# Redesigning a minibinder against AdhR

The surface covered by this binder centres on a helix of AdhR, a helix-turn-helix transcriptional regulator from Streptomycetaceae. An exposed tryptophan lies between a cluster of arginines and a hydrophobic patch, and the 67-residue binder reaches all three with two helices and their connecting loop.

Target sequence: MTVMETTSTTSTASADSCAGPPRQPRRPDGQDKYTISEVVTLTGLTAHTLRWYERIGLMPHIDRSHTGQRRYRNRDLDWLDLVGKLRLTGMPVADMVRYAELVREGDHTYAERFDLLKSTRDDVLSRIAELQDTLAVLDRKINFYADAGQALASERAS

Starting binder: MKKLSKKKLKYLFSFLKFFILFLQAFFEDKNGDGDDGDAEPTEEDFEAAFSEFMEFYGDELERRVLQ

The structures and outcomes below were computed rather than measured, so any effect on binding is a prediction. Each variant was built from, and compared with, the best design up to that point, called the template. Mutations are always in the binder.

## S14D

The S14D variant ranked higher than the starting design and became the template. Ser14, in the first helix, only grazed the target's Ala94, and aspartate did the same. The contacts do not explain the gain.

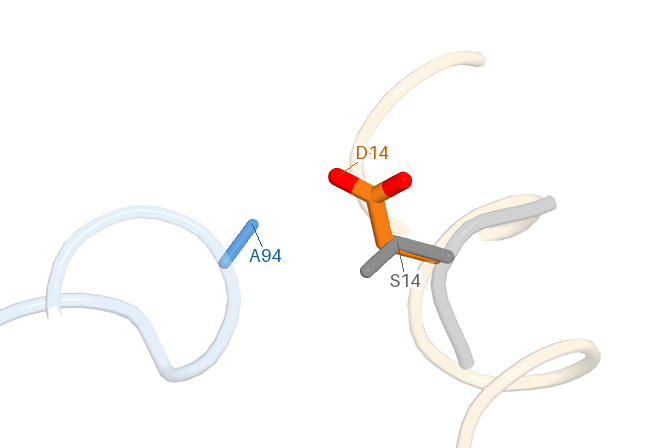
S14D beside the target's Ala94, with the old side chain gray, the new one orange and target residues blue. In every panel, a dashed line is a polar contact in that particular model; the text follows the consensus of the predictions, so the two can differ.

## F18H and F22W

Combining F18H with F22W lowered the ranking. In the first helix, Phe18 had lain against the target's Trp52, Ile56, Val93, Ala94 and Val97. Histidine kept the backbone hydrogen bond to Trp52 but packed only against Val93 and Ala94. One turn along, the binder's Trp22 retained its predecessor's contact with Trp52 and added hydrogen bonds to His48. Poorer coverage of the hydrophobic patch may have outweighed those bonds.

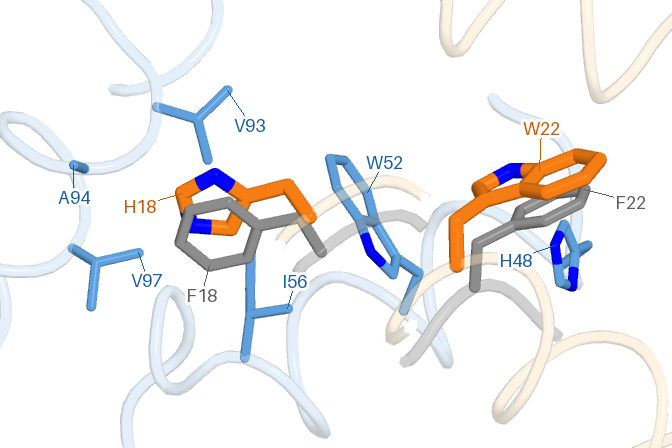
F18H and F22W with the target's His48, Trp52, Ile56, Val93, Ala94 and Val97.

## F22M and K30Q

With F22M and K30Q, the ranking was essentially unchanged, and the template stayed. Methionine rested on the target's Trp52 as phenylalanine had, suggesting that an aromatic ring is dispensable here. In the loop, glutamine still touched the target's Arg51 without placing lysine's positive charge beside it, but the pair brought no net benefit.

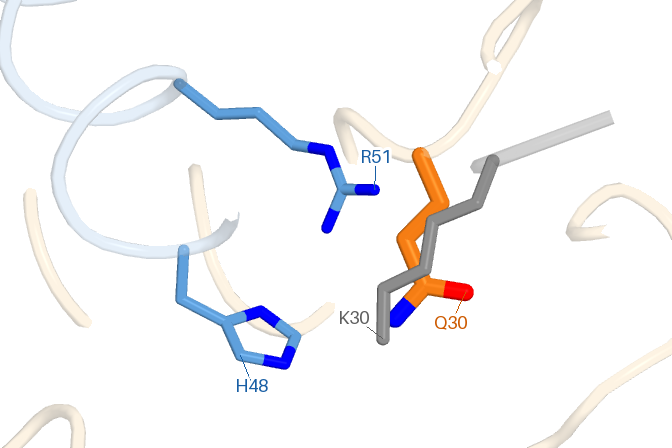
K30Q near the target's His48 and Arg51.

## F18V and R63D

The variant carrying F18V and R63D ranked lower. Valine scarcely reached the target's Trp52 and Ile56 and lost the rest of the patch. In the second helix, aspartate removed a like-charge pairing with the target's Arg127 but found no lasting partner. The lost hydrophobic packing seems the likelier cause.

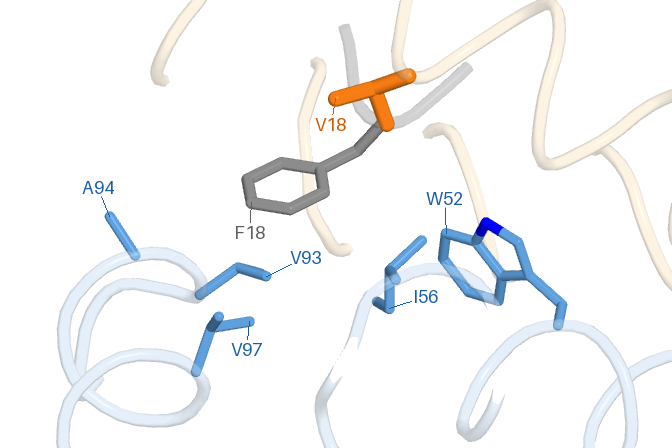
F18V facing the target's Trp52, Ile56, Val93, Ala94 and Val97.

## F18I and E52Y

F18I together with E52Y ranked far lower, and the binder could no longer be placed reliably. The pair removed both the Phe18 ring and Glu52, a second-helix residue that had hydrogen-bonded to the target's Thr46 and Thr49. Tyrosine may fit that polar site poorly, but the two effects could not be separated.

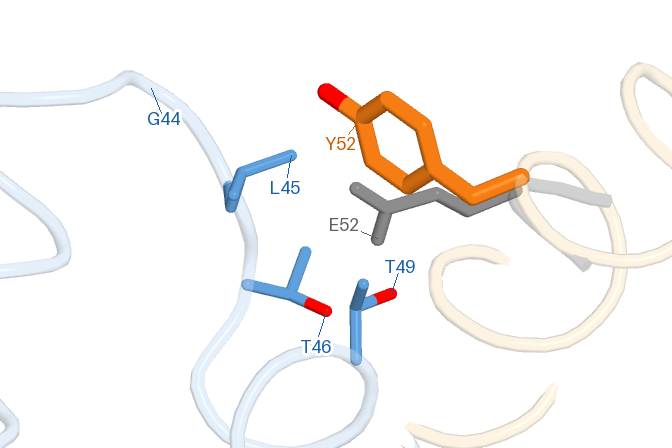
E52Y, laid onto the earlier pose, with the target's Gly44, Leu45, Thr46 and Thr49.

## F22Y and R64E

A lower rank followed F22Y and R64E. Tyrosine kept the contact with the target's Trp52 and also reached His48. Arg64, near the binder's C-terminus, had formed a salt bridge with the target's Asp123, bonded to the Gly90 backbone and leaned on Pro92. Glutamate did none of this, so the charge reversal plausibly accounted for the decline.

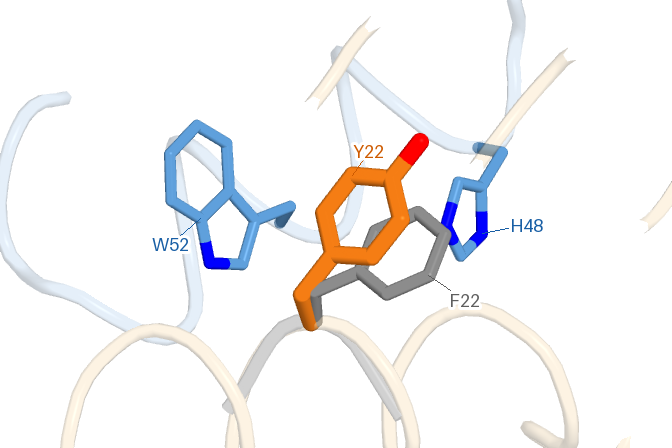
F22Y beside the target's His48 and Trp52.

## D33E and G34T

The loop mutations D33E and G34T left the ranking about level and were not retained. Glutamate preserved aspartate's salt bridges to the target's Arg51 and Arg70, though not its contact with Ile36. Position 34 remained peripheral, brushing the target's Arg51 instead of Gln69.

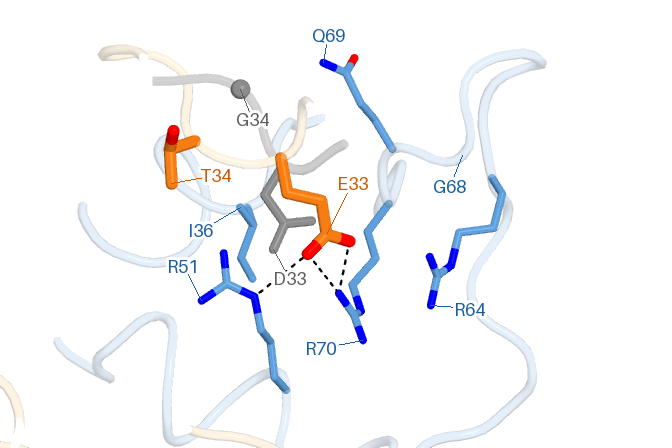
D33E and G34T with the target's Ile36, Arg51, Gln69 and Arg70 among the surrounding residues.

## F26L and D33W

Introducing F26L and D33W gave a lower-ranking variant. Leucine, in the first helix, still touched the target's His48. Tryptophan also settled against His48, giving up Asp33's two salt bridges. The binder shifted, and its Gly32 lost a backbone hydrogen bond to the target's Gln69. The binder's Asp29 and Asp35 took over Arg51 and Arg70, apparently without compensating fully.

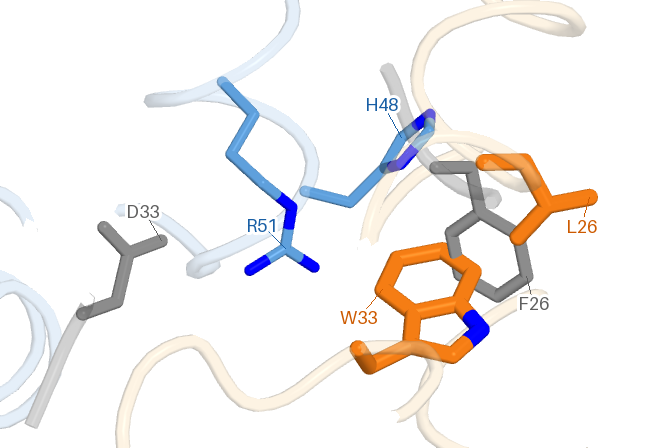
D33W and F26L near the target's His48 and Arg51, with the old binder laid onto the new pose.

## E28P and F53K

The ranking fell steeply with E28P and F53K, and no dependable binding arrangement emerged. Glu28 in the loop had paired with the target's Arg55 and Arg70, while Phe53 in the second helix had packed against Trp52. Proline cannot form salt bridges and restricts the backbone, and lysine puts a charge where a nonpolar ring had been. Either could have been disruptive.

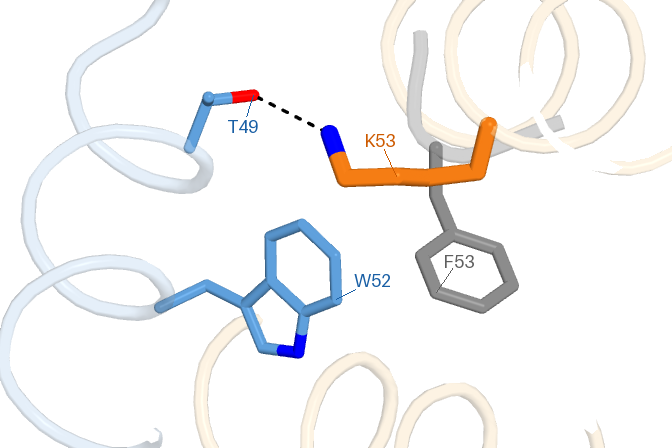
F53K near the target's Thr49 and Trp52.

## D35H

D35H ranked much like the template and was set aside. The loop's Asp35 had hydrogen-bonded to the target's Ser37, whereas histidine made no persistent contact. The bond between the binder's Gly32 and the target's Gln69 also disappeared, suggesting that neither interaction was essential.

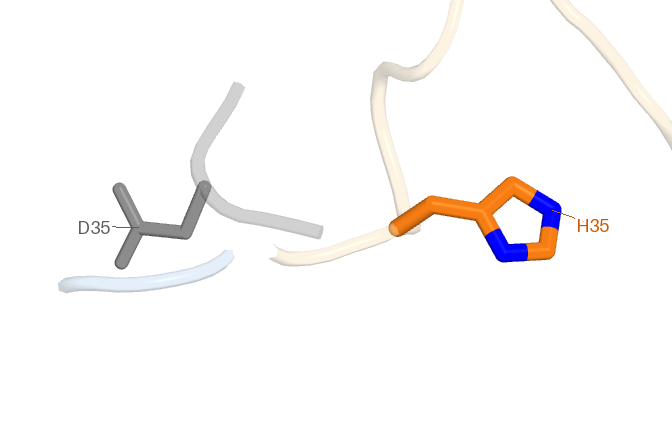
D35H, with the old binder laid onto the new pose and no target residue close enough to draw.

## Q24I and A25T

Q24I and A25T raised the ranking, and both entered the template. Near the end of the first helix, isoleucine lay against the target's Arg55, as glutamine had. Threonine kept alanine's packing against Arg51 and Trp52 and added a hydrogen bond to Arg55. Arginine offers both a nonpolar stem and a polar tip, which this pair may suit, although neither mutation was tested alone.

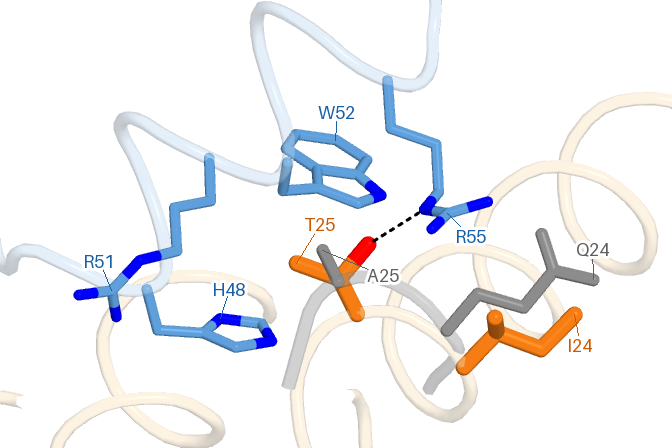
A25T and Q24I with the target's His48, Arg51, Trp52 and Arg55.

## F56R

F56R made no appreciable difference to the ranking, so phenylalanine remained. In the second helix, its ring had touched the target's Trp52, Tyr53, Arg87, Val93 and Met96. Arginine reached only Leu45 and the like-charged Arg87. The binder's neighbouring Tyr57, however, gained packing against Trp52 and a hydrogen bond to Tyr53, which may have offset the loss.

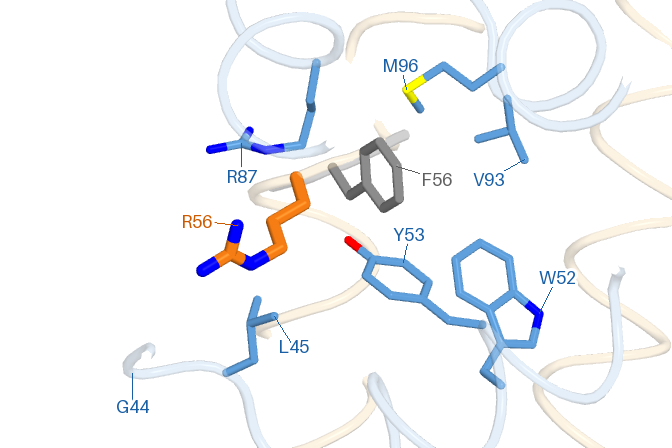
F56R amid target residues including Leu45, Trp52, Tyr53, Arg87, Val93 and Met96.

## G37E and F53N

Paired, G37E and F53N ranked below the template. Glutamate gave the loop a new contact with the target's Ser37, and asparagine hydrogen-bonded to Thr49 while still touching Trp52. The binder shifted, however, and its loop lost contacts with the target's Gln69 and Ile36. A small amide may be a poor substitute for a ring beside tryptophan.

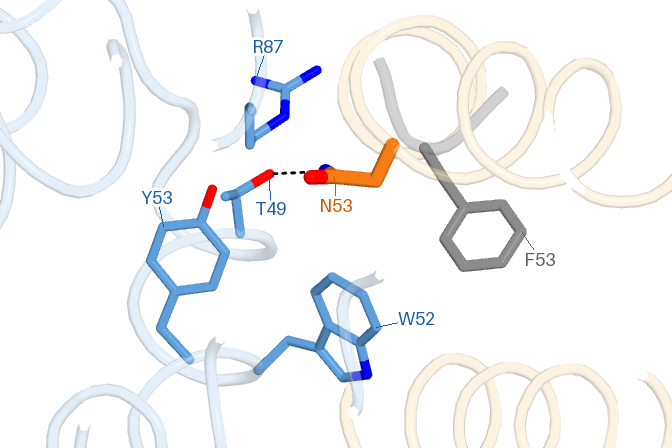
F53N with the target's Thr49, Trp52, Tyr53 and Arg87.

## D33E

On its own, D33E ranked about even with the template and was not adopted. This time glutamate lost the salt bridges to the target's Arg51 and Arg70 and only skimmed Arg64 and Gly68. Those bridges therefore appeared dispensable, so their loss alone may not explain the earlier result with F26L and D33W.

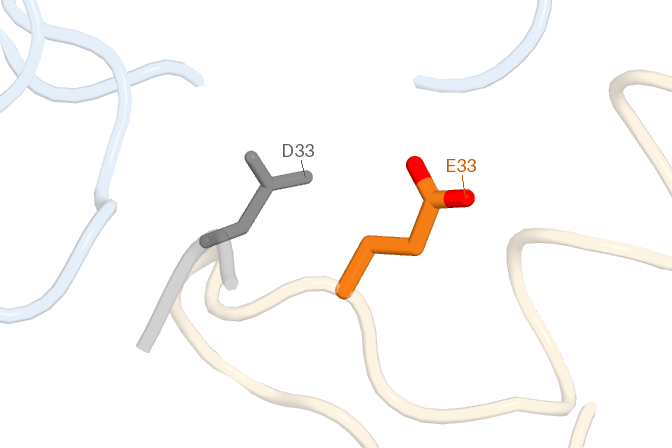
D33E, with the old binder laid onto the new pose and no target residue within drawing range.

## D29E and E52Q

The D29E and E52Q variant ranked higher and replaced the template. Neither acid at loop position 29 held a steady contact. Gln52 kept glutamate's hydrogen bonds to the target's Thr46 and Thr49 and added one to the Gly44 backbone, plausibly because an amide can donate to a carbonyl. The binder's Glu55 also gained a salt bridge with Arg87, while its Glu60 lost a bond to the Val93 backbone. The credit belongs to the pair.

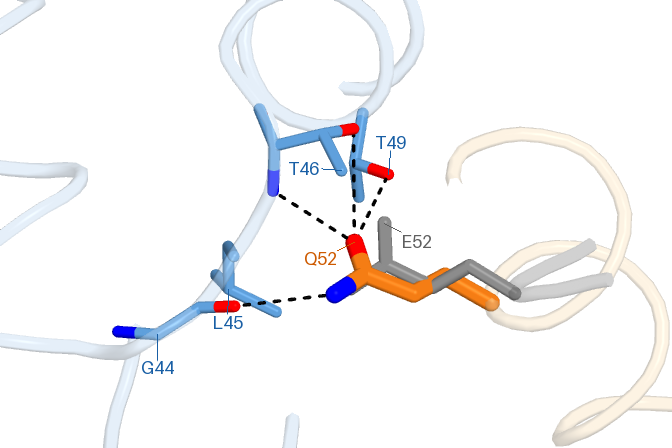
E52Q with the target's Gly44, Leu45, Thr46 and Thr49.

## F22D and R63Y

F22D with R63Y sent the ranking far lower. Aspartate hydrogen-bonded to the target's His48 but no longer covered Trp52, and the binder's Asp33 lost its bridge to Arg51. Tyrosine packed against the target's Arg127 in place of a like-charged neighbour. That exchange looks benign, pointing to the loss of nonpolar contact at position 22.

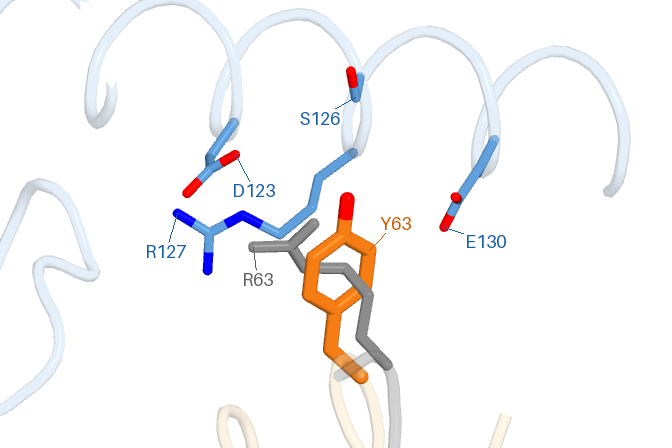
R63Y near the target's Asp123, Ser126, Arg127 and Glu130.

## L21M

The single mutation L21M ranked lower. Both side chains, in the first helix, packed against the target's Arg55 and Ile56. Elsewhere a few contacts changed, including loss of packing between the binder's Glu55 and the target's Arg87. Branched leucine may fit better than flexible methionine, but the contacts give no clear explanation.

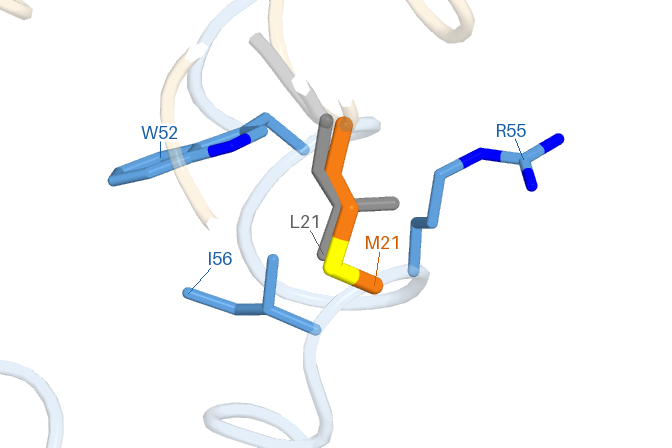
L21M beside the target's Trp52, Arg55 and Ile56.

## E28K and Q52G

A large drop in rank accompanied E28K and Q52G. Lysine lost glutamate's salt bridge and barely reached the target's Arg55. Glycine abandoned every contact Gln52 had made with Gly44, Leu45, Thr46 and Thr49, and it also tends to destabilize helices. Both mutations probably contributed.

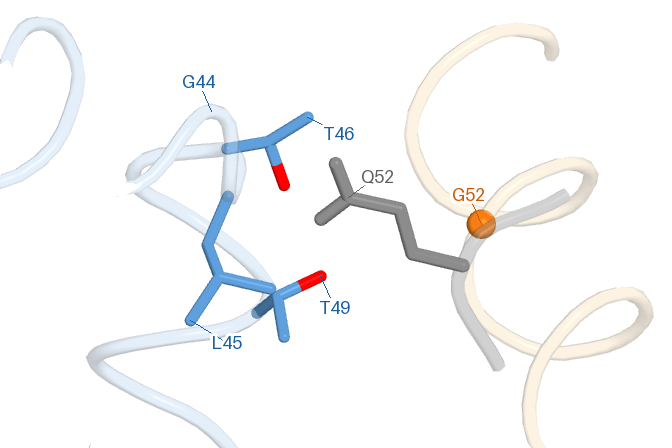
Q52G with the target's Gly44, Leu45, Thr46 and Thr49.

## What AdhR wants from a binder

The best design carried S14D, Q24I, A25T, D29E and E52Q. It ranked far higher than the starting binder, with a confidently predicted interface.

Final binder: MKKLSKKKLKYLFDFLKFFILFLITFFEEKNGDGDDGDAEPTEEDFEAAFSQFMEFYGDELERRVLQ

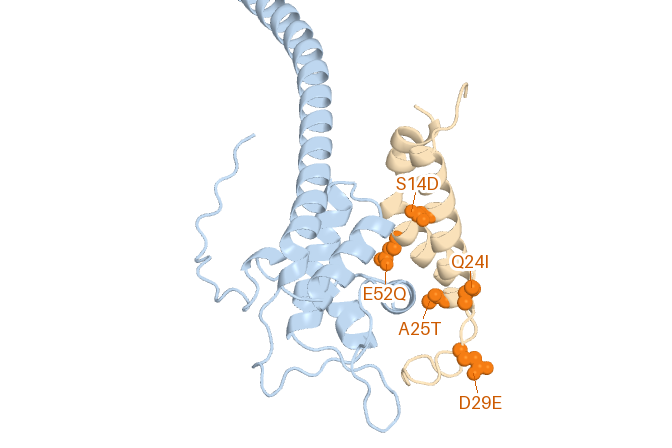
The final complex, with the target pale blue, the binder pale orange and the side chains that differ from the start as orange spheres.

The predictions favor nonpolar cover over the target's Trp52 and the patch formed by Ile56, Val93, Ala94 and Val97. In the binder, this means phenylalanine at 18 and 53, leucine rather than methionine at 21, and phenylalanine or methionine at 22. Position 56, despite its many contacts, tolerated arginine.

Around this core, they favor binder Ile24, Thr25 and Glu28 against the target's Arg55, Gln52 against the Gly44 to Thr49 segment, and Arg64 opposite Asp123. Aspartate was preferred to serine at binder position 14 for no evident reason, while loop positions 30 and 33 to 35 accepted modest changes.

The changes to avoid are smaller or polar side chains at binder position 18, charged or small polar ones at 22 and 53, loss of the acid at 28, tyrosine or glycine at 52, and charge reversal at 64. These warnings come from paired mutations, so each remains an inference about which partner mattered.